Researcher: The target is the tRNA(fMet)-specific endonuclease VapC from an uncultured Sulfurovum species.

Target sequence: MSGSNNVLLDSNILIYLSQKKLSIDEVFEDNCKYFISIISYMEILSYNFTSREEENFIHKLLSLFEIIDITKNIADQVIKLKKQRKIKLPDAIIVATTLHKNMTLYTNDQQLHSVENLKTKFFSVTH

Starting nanobody: QVQLQESGGGLVQAGGSLRLSCAASGNISSIGNMGWYRQAPGKEREFVAAIFESGITLYADSVKGRFTISRDNAKNTVYLQMNSLKPEDTAVYYCASLGRLYWGQGTQVTVSS

A model of the two together, with the target as the first chain:
Amino acid sequence: MSGSNNVLLDSNILIYLSQKKLSIDEVFEDNCKYFISIISYMEILSYNFTSREEENFIHKLLSLFEIIDITKNIADQVIKLKKQRKIKLPDAIIVATTLHKNMTLYTNDQQLHSVENLKTKFFSVTH
Amino acid sequence: QVQLQESGGGLVQAGGSLRLSCAASGNISSIGNMGWYRQAPGKEREFVAAIFESGITLYADSVKGRFTISRDNAKNTVYLQMNSLKPEDTAVYYCASLGRLYWGQGTQVTVSS
Repeated sequence: MSGSNNVLLDSNILIYLSQKKLSIDEVFEDNCKYFISIISYMEILSYNFTSREEENFIHKLLSLFEIIDITKNIADQVIKLKKQRKIKLPDAIIVATTLHKNMTLYTNDQQLHSVENLKTKFFSVTH
Repeated sequence: QVQLQESGGGLVQAGGSLRLSCAASGNISSIGNMGWYRQAPGKEREFVAAIFESGITLYADSVKGRFTISRDNAKNTVYLQMNSLKPEDTAVYYCASLGRLYWGQGTQVTVSS
């Protein structure tokens, strides 16, 4: 049971799930525990969904996740990261949270490949 | 290695009900996130329902409101209650772990008019 993988999802992955551009089987695995940052929670719920079906689905998905707040320790890591590289604040929060909690980040942003010590899983989505 | 055994399939008239069971066995302390899938002749296997360790459930639109997935962790068993069955629900139904390649052998559900 314990500790095979702790996964942080970024908001684009959840939106793609609601749009059926990613399937449940592609994202969710047995023996994984799933998390989102509070910033992703805000981004997802402020997204303008095209249908109530999509919106209802995302609300159900959100109940699967443990939400991680931005603590001072995470904020300090965000500050350090932004001093070291050009990165937008929302991305810096996601990266810092992933690193601080020793998780794997599920994302479609391949620019994050270059971040030191960041464990990532990328998904193919056809636009 | 985990072994999955489905049961409860059969022939039923439209509007009827069936309850499928999926018992997990082998070297396992608990079942994780589980799902039901189905495959009709000549079609790709499709998602039907999922149940997470937390108890949260997700359904394909085609079965929402008619099917209910549930679990009994003490028995390492997952259930699919299928109500208001339609001929288009005819398929082989498979139990599987989410994200894994562990699949049962399937159980046939045939819905006639």

Modeller: Every structure here is computed, and every effect on binding is a prediction rather than a measurement.

Researcher: Numbering sequentially along the nanobody, take Arg100 to Lys in CDR3. Tell me if it compromises binding.

Modeller: The starting design has no reliable placement on the target, so its contacts are unknown. Predicted binding is about the same with this charge-preserving mutation, and the placement stays uncertain. We keep the starting design.

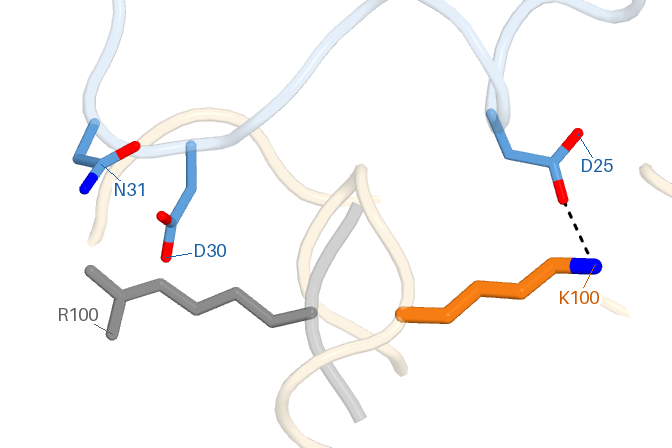
Binder Arg100 to Lys, with the old side chain gray, the new one orange, and target Asp25, Asp30 and Asn31 blue. Each close-up shows one of several predicted models, with close polar atoms joined by dashes; some don't hold up in repeat predictions, and the text doesn't count them.

Researcher: What does Ser54 to Asn, in CDR2, do to the strength of the complex?

Modeller: Nothing notable is predicted. Trading one small polar residue for another leaves the pose unresolved, so Ser54 stays.

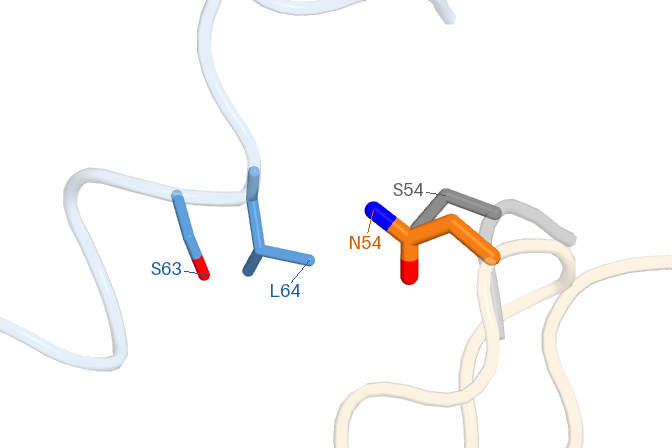
Binder Ser54 to Asn, with target Ser63 and Leu64.

Researcher: How would binding shift with Gly32 to Leu in CDR1 and Tyr59 to Ile in CDR2?

Modeller: It is not expected to shift. No dependable pose emerges, and neither mutation is kept.

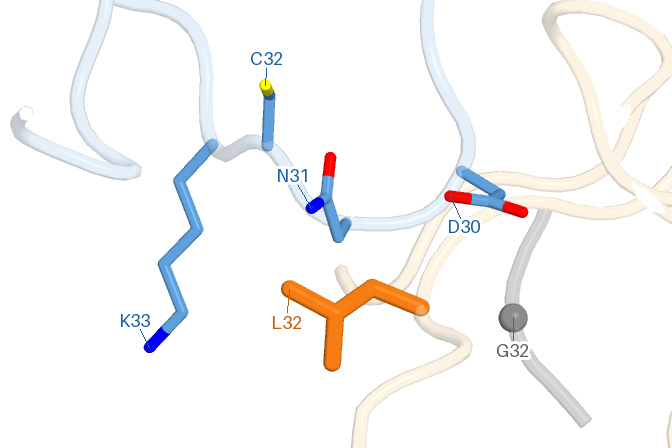
Binder Gly32 to Leu, with target Asp30 through Lys33.

Researcher: Leu98 to Gln, in CDR3, would impair recognition. True?

Modeller: True, in the prediction. Losing a hydrophobic side chain may matter, but there are no trustworthy contacts to explain it.

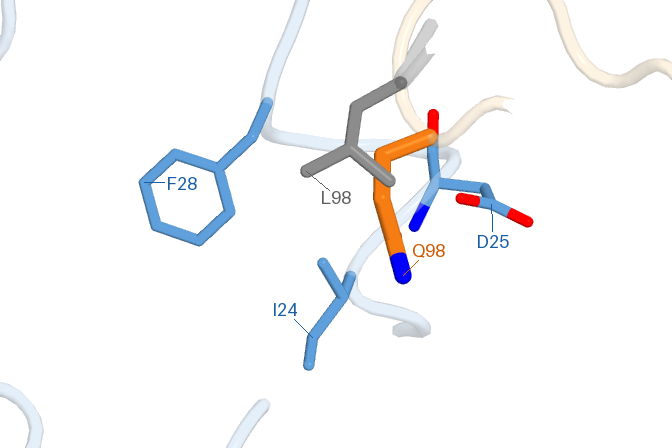
Binder Leu98 to Gln, with target Ile24, Asp25 and Phe28.

Researcher: Relative to the starting design, would Asn33 to Tyr in CDR1 raise or lower binding?

Modeller: Lower it, the prediction says. Tyrosine is much bulkier, though without a settled pose the cause is unclear.

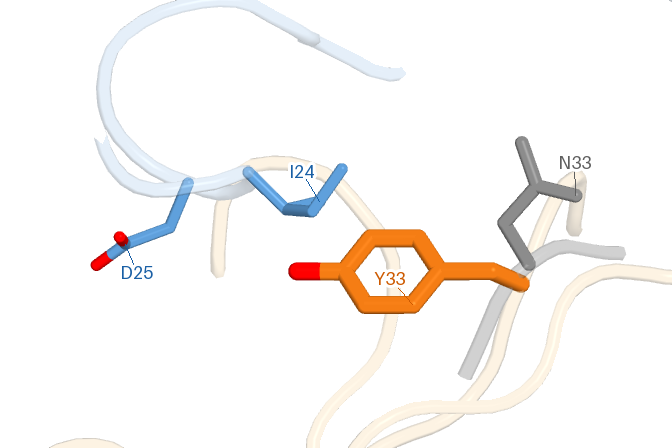
Binder Asn33 to Tyr, with the old binder overlaid on the new pose beside target Ile24 and Asp25.

Researcher: Tell me if pairing Ser54 to Asn with Arg100 to Met compromises binding.

Modeller: No, predicted binding holds about level despite the lost charge. The pose remains uncertain, and the pair is set aside.

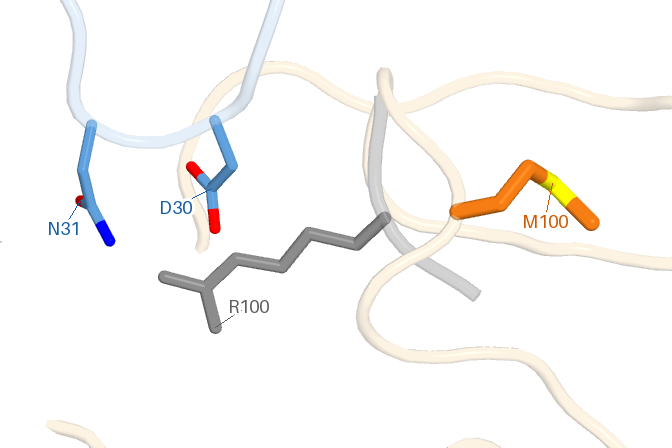
Binder Arg100 to Met, with target Asp30 and Asn31.

Researcher: What do Thr57 to Glu in CDR2 and Gly99 to Ser in CDR3 do to the complex?

Modeller: They are predicted to weaken it. With no reliable pose, I can't tell whether the added charge or the lost glycine flexibility matters. The starting design remains the best design so far.

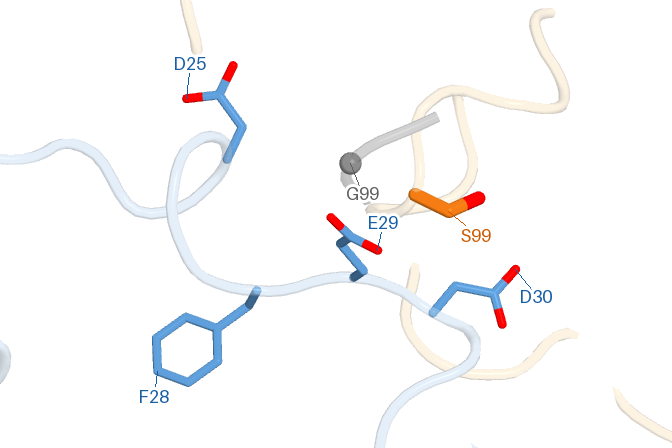
Binder Gly99 to Ser, with target Asp25, Phe28, Glu29 and Asp30.

Researcher: How would binding shift if CDR3 took on both Arg100 to Lys and Leu101 to Arg?

Modeller: It is expected to strengthen. A credible pose appears, with Lys100 resting against target Asp25 in a salt bridge and Arg101 forming another with target Asp30. Two positive side chains plausibly suit this acidic patch. Lys100 alone changed little, which points to Arg101 or the combination. Both carry forward.

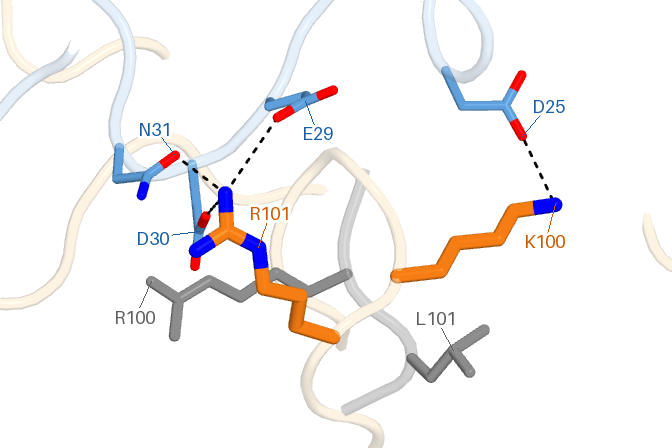
Binder Arg100 to Lys and Leu101 to Arg, with target Asp25, Glu29, Asp30 and Asn31.

Researcher: Leu98 now lies against target Phe28 and Glu29, and shares a backbone hydrogen bond with Asp30. In this setting, Leu98 to Gln would impair recognition. True?

Modeller: True, predicted recognition suffers badly and the pose becomes unreliable. A polar amide is probably a poor substitute for leucine against the aromatic ring of target Phe28.

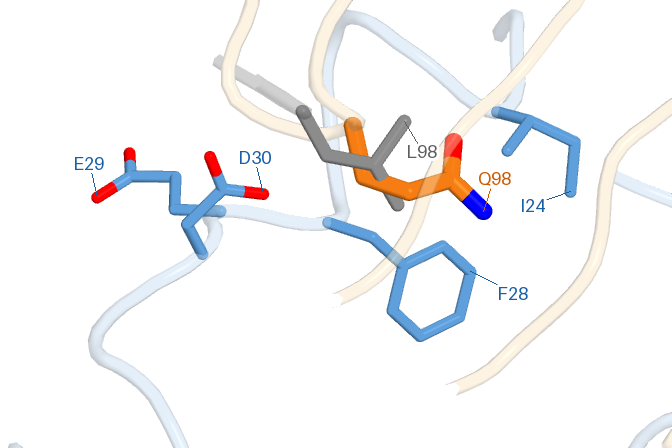
Binder Leu98 to Gln, with target Ile24, Phe28, Glu29 and Asp30.

Researcher: Gly32 only grazes target Asp30. Against the best design so far, would Gly32 to Leu raise or lower binding?

Modeller: Raise it, by prediction, so it is kept. Leu32 packs against target Asn31 and Lys33 and makes a backbone hydrogen bond with Asp30. Binder Asn33 also gains a hydrogen bond to the backbone of target Cys32. Leucine may both add packing and steady the loop. It showed no benefit earlier alongside Ile59, so context seems to matter.

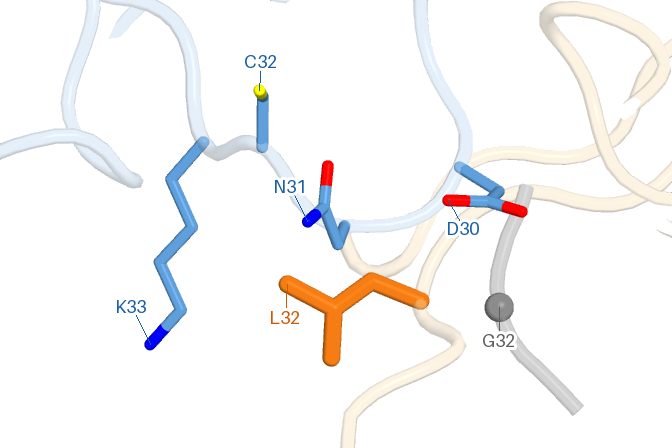
Binder Gly32 to Leu, with target Asp30, Asn31, Cys32 and Lys33.

Researcher: Asn33 hydrogen-bonds to the target backbone at Glu29, Asp30 and Cys32, while Lys100 pairs with target Asp25. Tell me if Asn33 to Ala with Lys100 to Gly compromises binding.

Modeller: Yes, predicted binding falls sharply, and no dependable pose remains. The amide and the positive charge disappear together, so either loss could be responsible.

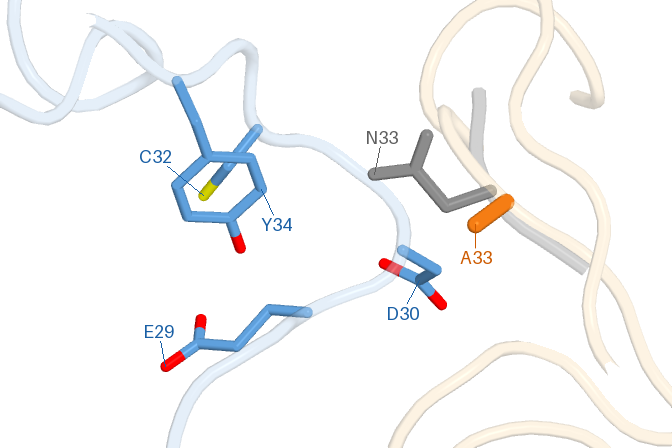
Binder Asn33 to Ala, overlaid on the earlier pose with target Glu29, Asp30, Cys32 and Tyr34.

Researcher: Ser97 in CDR3 hydrogen-bonds to target Asp30, and both it and Asn33 press against that residue. What do Asn33 to Leu and Ser97 to Asn do to the complex?

Modeller: They weaken the modelled complex greatly, leaving its arrangement uncertain. Leucine's side chain cannot hydrogen-bond, and asparagine may crowd serine's space, but this round can't separate the two.

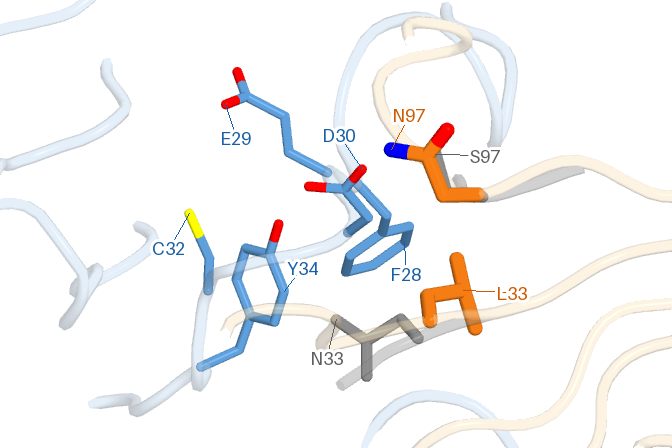
Binder Asn33 to Leu and Ser97 to Asn, overlaid on the earlier pose with target Phe28, Glu29, Asp30 and Cys32.

Researcher: Leu58 in CDR2 touches target Ile24, Lys60 and Leu61, and Leu98 sits on target Phe28 and Glu29. How would binding shift with Leu58 to Tyr and Leu98 to Ile?

Modeller: It is expected to weaken. Ile98 keeps leucine's contacts. Tyr58 meets target Ile24, Phe57, Leu61 and Leu64 and hydrogen-bonds to the Leu61 backbone. Binder Phe52 replaces Phe47 against target Ile24, while Asn33 loses its packing on target Asp30 and its bond to Cys32. The new shapes may shift the binder at CDR1's expense, so both leucines stay.

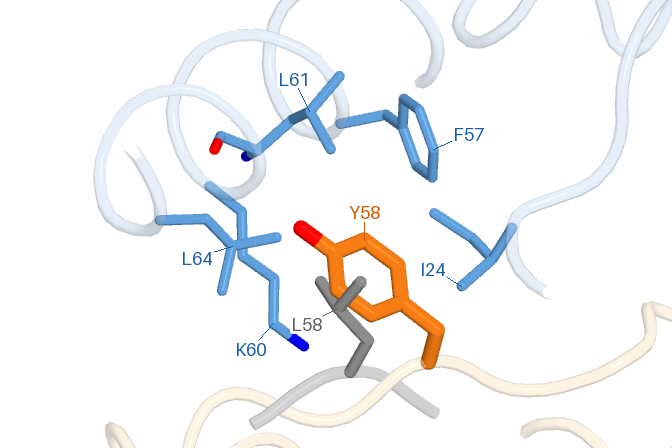
Binder Leu58 to Tyr, with target Ile24, Phe57, Lys60, Leu61 and Leu64.

Researcher: Ile31 in CDR1 just brushes target Asp30. Ile31 to Arg would impair recognition. True?

Modeller: Not true; predicted recognition stays steady. Arg31 finds no lasting partner, which may be why its charge adds nothing. Binder Leu32 trades its backbone bond to target Asp30 and its contact with Lys33 for packing on Asp30, and binder Asp61 no longer sits near the like-charged target Glu53. We keep Ile31.

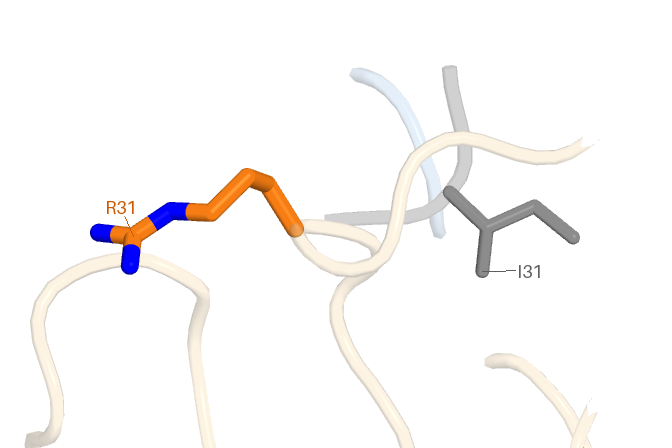
Binder Ile31 to Arg, with the old binder overlaid on the new pose and no target residue near enough to draw.

Researcher: Asn33 bonds to the target backbone, and Ser97 to target Asp30. Would Asn33 to Ile with Ser97 to Ala raise or lower binding?

Modeller: Lower it steeply, by prediction, with no credible pose left. Neither new side chain can hydrogen-bond, a likely reason, though their separate effects are unknown.

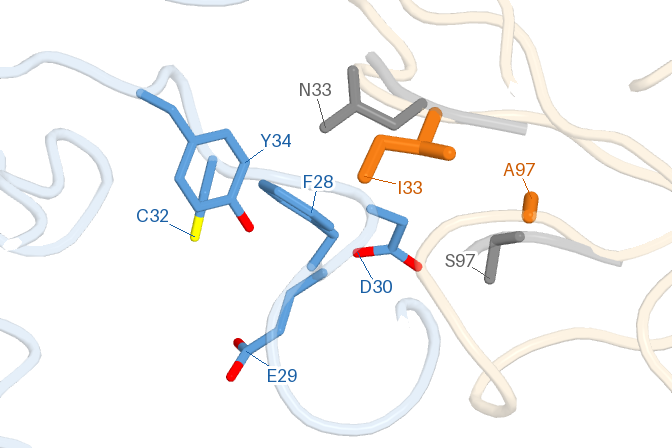
Binder Asn33 to Ile and Ser97 to Ala, overlaid on the earlier pose with target Phe28, Glu29, Asp30 and Cys32.

Researcher: Phe52 in CDR2 lies against target Phe28 and Leu64, and Leu98 against target Phe28 and Glu29. Tell me if Phe52 to Glu with Leu98 to Thr compromises binding.

Modeller: Yes, predicted binding is severely compromised and the placement becomes doubtful. An acid and a shorter, polar side chain probably cover target Phe28 poorly, but either could dominate.

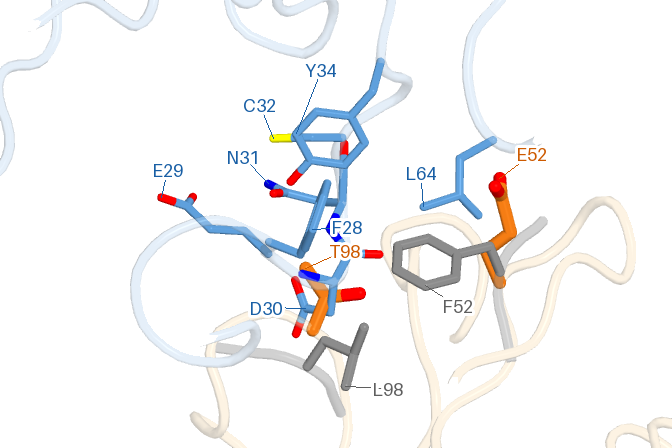
Binder Leu98 to Thr and Phe52 to Glu, overlaid on the earlier pose with target Phe28, Glu29, Asp30 and Leu64.

Researcher: Lys100 packs and pairs with target Asp25, while Tyr102 in CDR3 hardly reaches target Asp30. What do Lys100 to Arg and Tyr102 to Lys do to the complex?

Modeller: They weaken it, as modelled. Arg100 keeps the salt bridge but loses the packing, and Lys102 makes no consistent contact. Binder Leu32 also leaves target Asn31. The lost packing may outweigh relief of the repulsion between binder Asp61 and target Glu53, though neither mutation can be singled out.

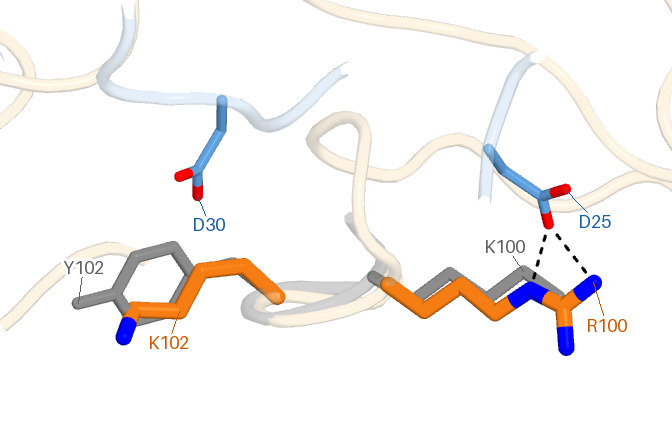
Binder Lys100 to Arg and Tyr102 to Lys, with target Asp25 and Asp30.

Researcher: In CDR2, Ser54 skims target Leu64, and Ile56 rests on target Lys60, Ser63 and Leu64. How would binding shift with Ser54 to Asn and Ile56 to Lys?

Modeller: It is predicted to strengthen greatly, so both are kept. Asn54 hydrogen-bonds to the target backbone at Leu64, and Lys56 does so at Ser63 while still touching Leu64. Binder Phe52 moves from target Leu64 to Phe65, binder Glu53 reaches target Lys33, and binder Leu58 meets target Phe57. Binder Leu98 leaves target Glu29, and binder Asp61 escapes its like-charged neighbour. The longer polar side chains probably suit exposed backbone at this helix end. Asn54 did little in the starting design, and neither mutation is isolated here.

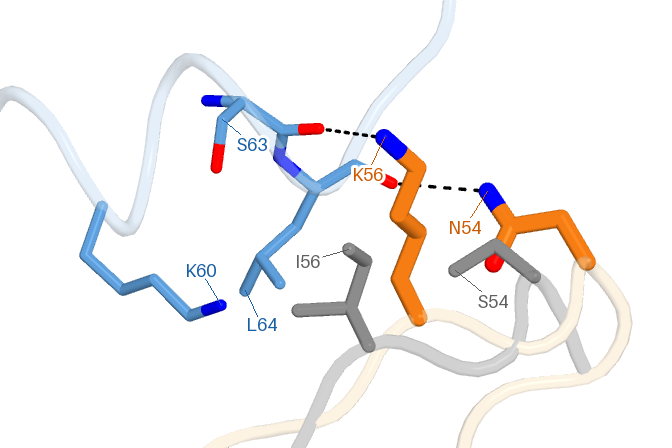
Binder Ile56 to Lys and Ser54 to Asn, with target Lys60, Ser63 and Leu64.

Researcher: Which design is best overall?

Modeller: The one carrying Leu32, Asn54, Lys56, Lys100 and Arg101, which is predicted to bind far better than the start.

Final nanobody: QVQLQESGGGLVQAGGSLRLSCAASGNISSILNMGWYRQAPGKEREFVAAIFENGKTLYADSVKGRFTISRDNAKNTVYLQMNSLKPEDTAVYYCASLGKRYWGQGTQVTVSS

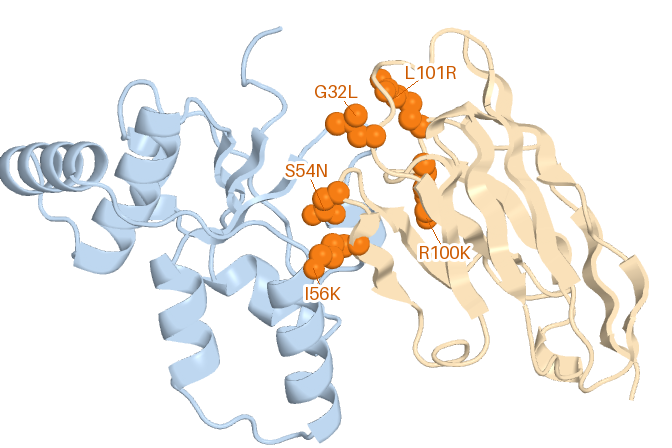
The final complex, with the target pale blue, the binder pale orange and the mutated side chains as orange spheres.

Researcher: What does this target want from a binder?

Modeller: The predictions favor positive side chains at binder positions 100 and 101, facing target Asp25 and Asp30, with Tyr37 and Ser97 hydrogen-bonding to those same acids. They favor hydrophobic binder residues too: Phe52 and Leu98 on target Phe28, Phe47 and Leu58 on target Ile24, and Leu32 along the target's Asn31 to Lys33. Binder Asn33, Asn54 and Lys56 supply polar groups for the target backbone.

They argue against polar replacements for Leu98 and against replacing Asn33, though the latter mostly came with other mutations. Positive charge without a partner, as at binder positions 31 and 102, shows no predicted benefit.